The target was a DUF1858 domain-containing protein from Syntrophotalea.

Target sequence: MKKHIINGEMKIWDVIQDYPETYGIFRQFGYPDIRKGDTAVTSHFMKLRTAAHAYHIDLDKLLEALNDAIAGHDRGACATRH

Starting binder sequence: SSELRRELMRMLEEIKKLLKEGKNPLPVLPRFFRLLLNASREIQREAIEILKEILEELGYDDLFEMVEEFEDYYEELMKRREEGGGEEEFAQ

All structures and effects on binding described here were predicted by computation, and none was measured.

The first design changed the binder from E to R at position 69 and F to Y at position 70, a pair computed to be strongly unfavorable. E69 had hydrogen-bonded to the target's T50 and K47 backbone, while F70 lay against target F45. The variant could not be placed reliably. Arginine cannot accept hydrogen bonds as a carboxylate does, which may explain the loss, though the added hydroxyl at 70 could also have mattered.

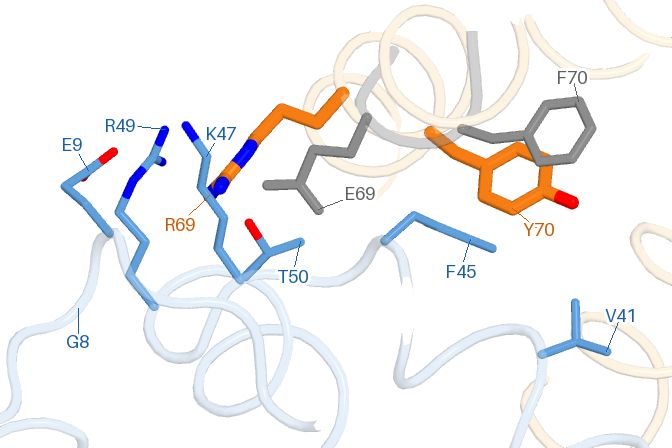
E to R at 69 and F to Y at 70, overlaid on the earlier pose near target F45, K47 and T50, with old side chains gray, new ones orange and target residues blue. Each close-up shows one of several predicted models, with close polar atoms joined by dashes; the text counts only contacts that most of the models share.

Next came R to E at position 31 and E to S at position 76. The result was computed to be unfavorable, and the starting binder remained the running best. R31 had rested against target D38, whereas E76 had no lasting target contact. The new binding arrangement was uncertain, but repulsion between E31 and the acidic D38 was a plausible cause.

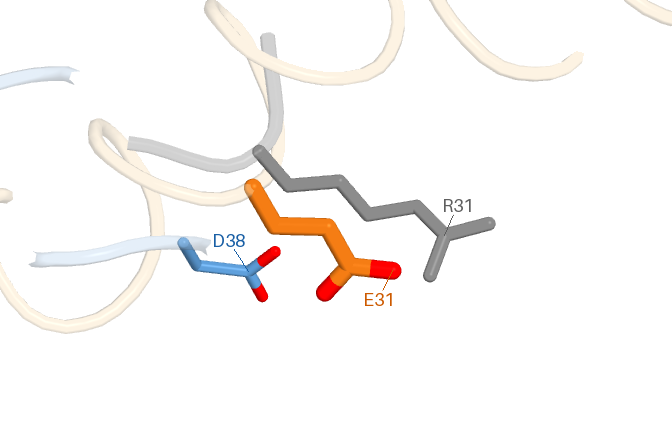
R to E at 31, beside target D38.

Replacing P with E at position 30 and E with P at position 65 was computed to be highly favorable. On the binder's second helix, P30 had simply leaned on target D38 and T42. E30 hydrogen-bonded to target T39, T42 and Y55, and binder R31 gained a salt bridge to D38. On the fourth helix, P65 gave up a salt bridge to target R49 and only grazed T50. A carboxylate among hydroxyl groups probably supplied the gain, although neither replacement was tested alone. This design became the running best.

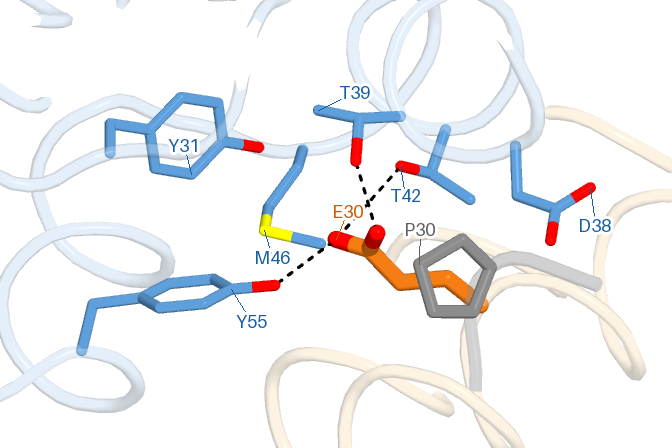
P to E at 30, with target D38, T39, T42 and Y55.

The following design combined P to A at position 27 with R to V at position 34, and was computed to be favorable. A27 lost the proline's faint contact with target D38. V34 still touched target D38 and V41, without the arginine's salt bridge to D38. A compact nonpolar side chain may suit V41, but the contacts did not explain the gain. Both replacements were carried forward.

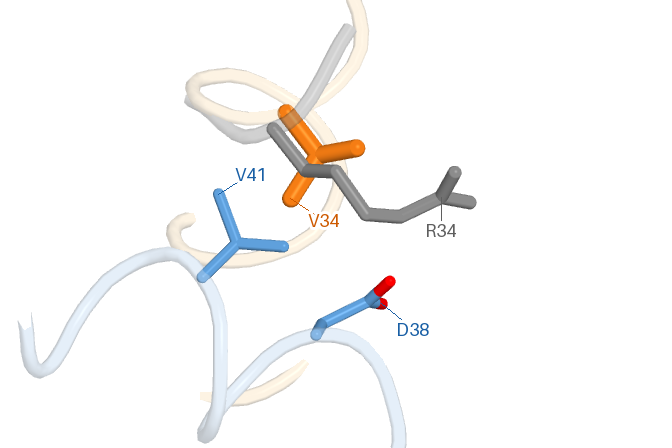
R to V at 34, next to target D38 and V41.

With E to P at position 69 and Q to R at position 92, the computed effect was very unfavorable. No dependable arrangement emerged. Q92, at the binder's tip, had made no steady target contact, so position 69 was the likelier cause. Proline could not reproduce the hydrogen bonds to target K47 and T50, and may also have bent the helix.

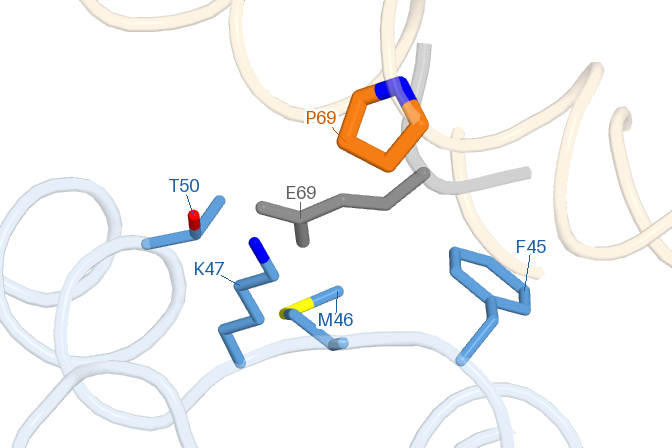
E to P at 69, overlaid on the earlier pose near target F45, K47 and T50.

A design with E to D at position 30 and E to G at position 69 was computed to be markedly unfavorable. Both glutamates had formed hydrogen bonds, E30 with target T39, T42 and Y55, and E69 with target K47 and T50. One side chain was now shorter and the other gone. Either change could have accounted for the lack of a trustworthy complex.

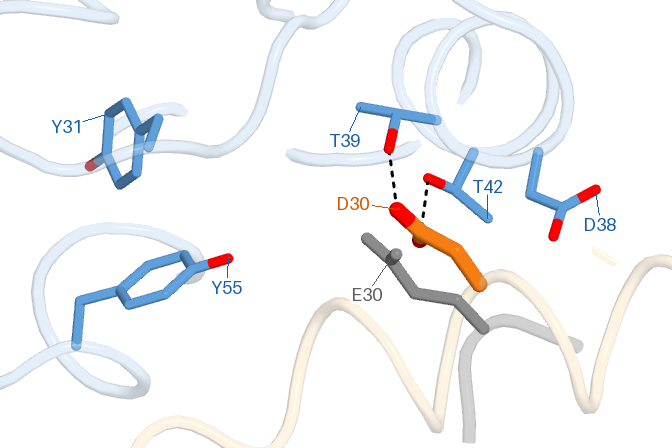
E to D at 30, with target T39, T42 and Y55.

M to Q at position 66 together with Y to H at position 73 was computed to be strongly unfavorable. M66 had nestled against target M46 and T50, and Y73 against target H44 and F45. The variant's placement was unresolved. Both new side chains were more polar, which probably suited this largely nonpolar patch less well.

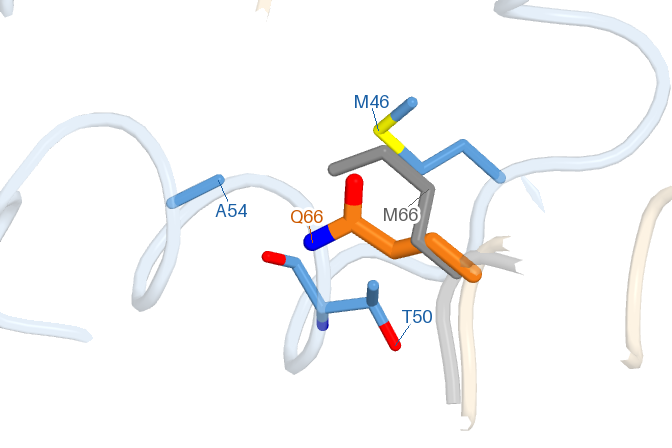
M to Q at 66, overlaid on the earlier pose near target M46, T50 and A54.

Another design paired D to K at position 62 with E to T at position 69. The computed outcome was unfavorable by a wide margin, with no reliable binding geometry. In the running best, D62 hydrogen-bonded to target H53. Lysine reversed that residue's charge, while threonine was probably too short to reach the target's K47 backbone and T50 as E69 had.

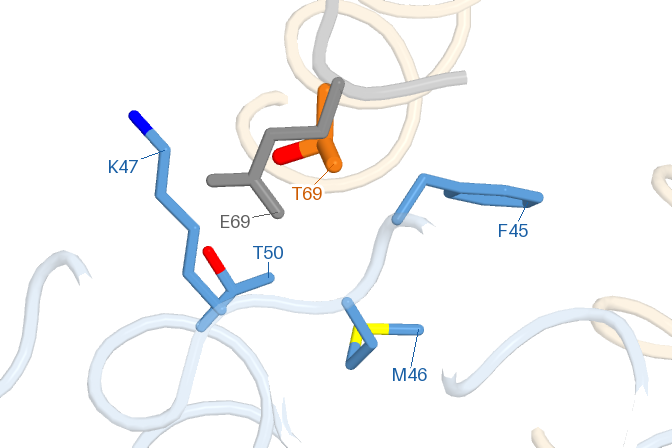
E to T at 69, near target F45, K47 and T50.

For D to G at position 62 and Y to H at position 73, the computed change was sharply unfavorable. G62 lost the hydrogen bond to target H53 and hardly reached that residue. H73 kept contact with target F45 but not H44, and binder M66 came away from target T50. The fourth helix thus appeared to loosen at several points, with neither replacement singled out.

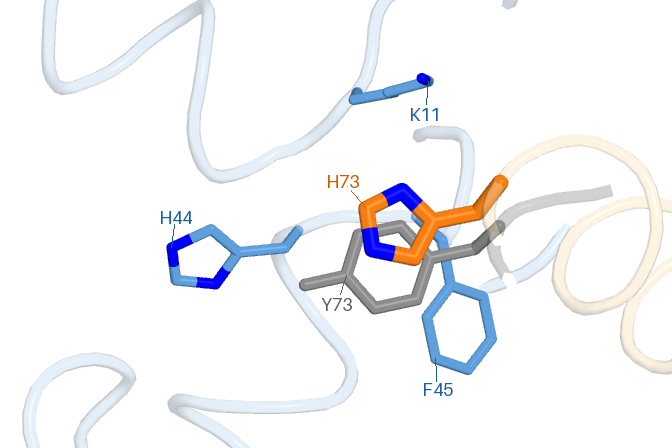
Y to H at 73, with target K11, H44 and F45.

Changing D to E at position 62 and E to W at position 69 was computed to be highly unfavorable. The model gave no credible placement. Position 62 kept its charge near target H53, but position 69 traded its carboxylate for a bulky ring. Losing the hydrogen bonds to target K47 and T50 again seemed the likelier explanation.

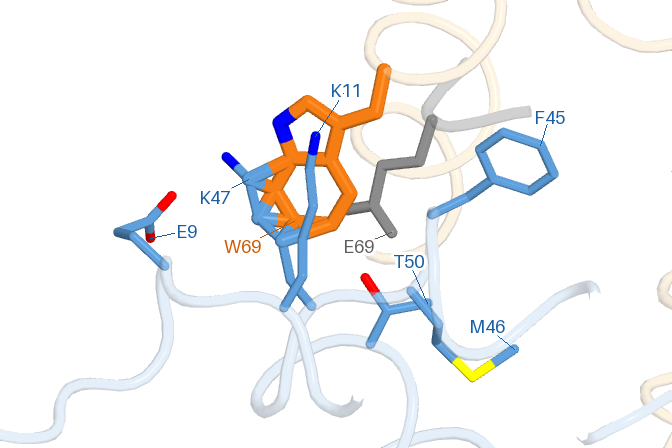
E to W at 69, near target F45, K47 and T50.

E to R at position 30 with Y to W at position 73 was computed to be about neutral, leaving the running best in place. R30 kept a hydrogen bond to target Y55, lost those to T39 and T42, and took over the salt bridge to D38 from binder R31. W73 covered target H44 and F45 as tyrosine had. Binder F33, L37 and M66 gained contacts around target V41 and T42, while D62 lost its hydrogen bond to target H53. These gains and losses may have cancelled.

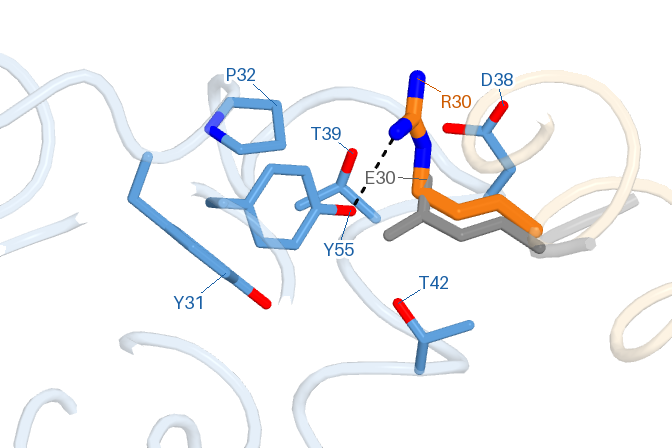
E to R at 30, with target D38, T39, T42 and Y55.

The next replacements were L to M at position 26 and Y to S at position 73, jointly computed to be very unfavorable. M26 preserved the contacts with target A54 and Y55. S73 hydrogen-bonded to target K11 and still touched F45, but left H44. Binder L77 came against both target rings, and M66 gained F45 while losing T50. The new contacts apparently could not make up for the missing aromatic ring.

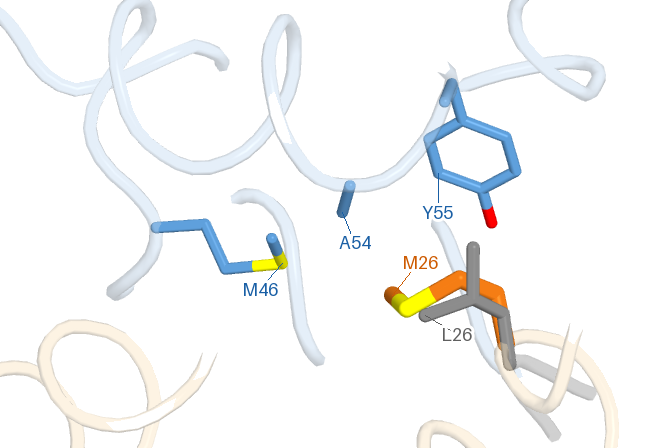
L to M at 26, with target M46, A54 and Y55.

L to I at position 26 and L to V at position 77 gave a design computed to be favorable, which became the running best. I26 sat against target A54 and Y55 like the leucine, and neither residue at 77 held a steady target contact. Nearby, binder N24 gained hydrogen bonds to the target's A54 backbone and H56, while E30 drew away from target T39. Isoleucine's shape may have let the N24 loop settle closer, although V77 could have contributed indirectly.

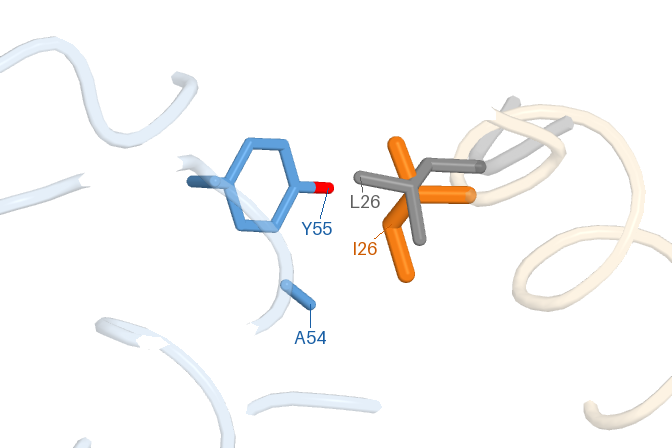
L to I at 26, against target A54 and Y55.

Then came E to D at position 30 and R to K at position 31, computed to be strongly unfavorable. Both charges were preserved, yet the binder shifted. D30 hydrogen-bonded to the target backbone at A40, V41 and T42, but no longer reached Y55. K31 did not retain the salt bridge to target D38. Despite some added contacts elsewhere, binder N24 lost its hydrogen bonds and I26 left target A54. The shorter acid may have pulled the helix out of position.

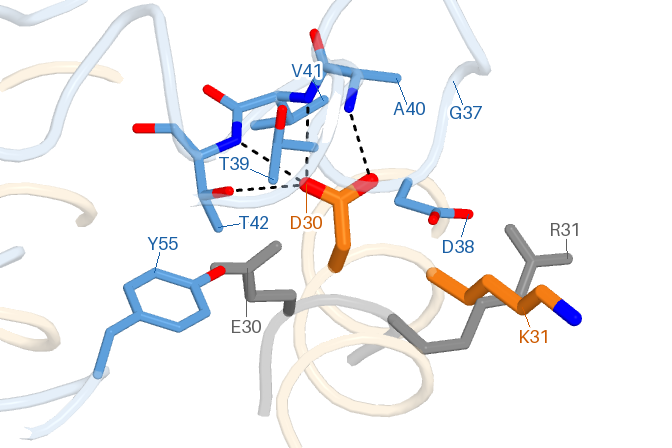
E to D at 30 and R to K at 31, with target D38, A40, V41, T42 and Y55.

A design carrying V to M at position 34 and L to V at position 63 was computed to be substantially unfavorable. M34 met target D38 and V41 just as valine had. L63 had only brushed target H53, whereas V63 rested on A54. These contacts offered no clear explanation for so large a loss.

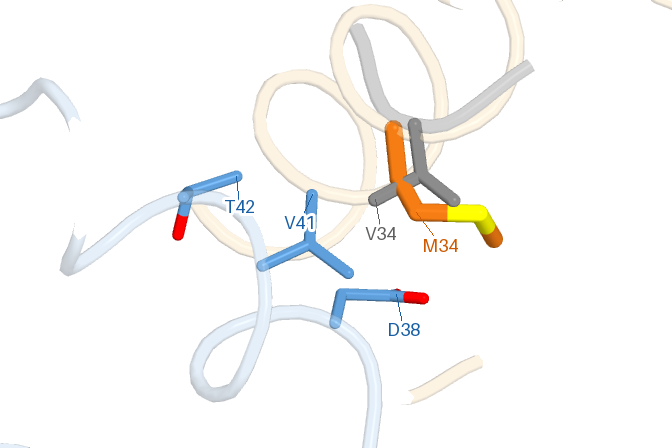
V to M at 34, near target D38, V41 and T42.

With Y to F at position 73 and E to Q at position 89, the computed effect was essentially neutral, and neither replacement was kept. F73 lay against target H44 and F45 as before, and Q89 lost only a marginal contact with H44. This suggested that the ring at 73 mattered more than its hydroxyl.

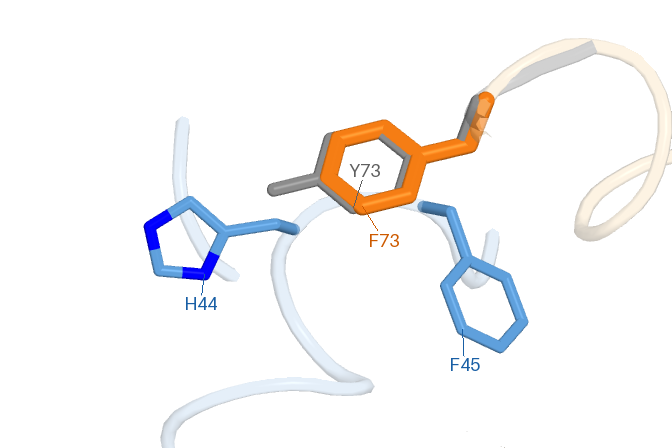
Y to F at 73, against target H44 and F45.

Replacing I with F at position 26 and E with S at position 30 was computed to be highly unfavorable. The binder moved, and F26 left target A54 to sit among P32, T39, M46 and Y55. S30 hydrogen-bonded to target T42 but not Y55. Binder N24 and D62 lost their hydrogen bonds, though N24 and L63 made other contacts. The larger ring, the shorter reach at 30, or both may have displaced the binder.

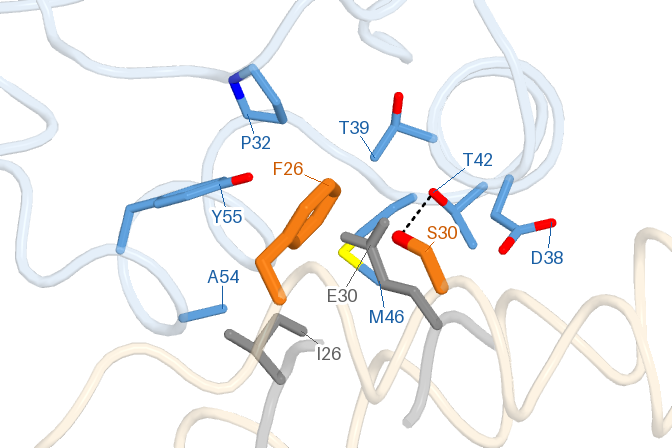
I to F at 26 and E to S at 30, with target P32, T39, T42, M46, A54 and Y55.

The best design overall carried I26, A27, E30, V34, P65 and V77. It was computed to be far more favorable than the start, with a confidently modelled interface.

Final binder sequence: SSELRRELMRMLEEIKKLLKEGKNPIAVLERFFVLLLNASREIQREAIEILKEILEELGYDDLFPMVEEFEDYYEEVMKRREEGGGEEEFAQ

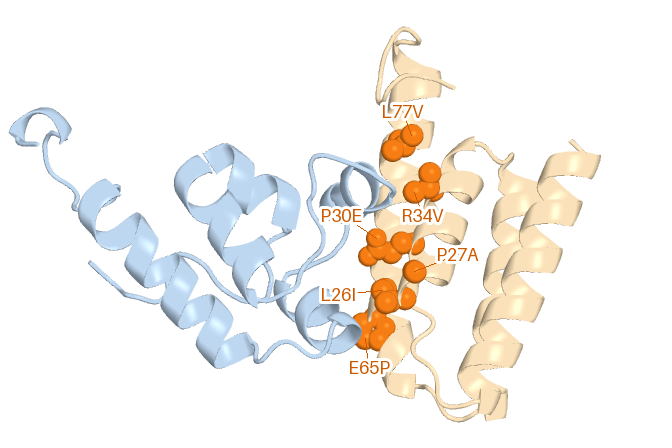
The final complex, with the target pale blue, the binder pale orange and side chains that differ from the start as orange spheres.

Since replacements always came in pairs, the preferences at single positions remained inferences. On the binder's fourth helix, the predictions favored E69 hydrogen-bonding to the target's K47 backbone and T50, and every design that replaced it did much worse. They also favored D62 beside target H53, M66 against M46 and T50, F70 against F45, and a large aromatic residue at 73 over H44 and F45. Y, F or W appeared to serve at 73, whereas designs with H or S fared poorly.

On the second helix, the predictions favored a long polar side chain at 30 that could reach target Y55, either E or possibly R. They also favored R31 opposite target D38, F33 against F45, a compact V34 against V41, and I26 against A54 and Y55, with the adjoining N24 bonded to A54 and H56. The changes to avoid were shortening residue 30, placing an acid at 31, enlarging residue 26 to a ring, and putting small or more polar side chains against the target's H44 to M46 patch.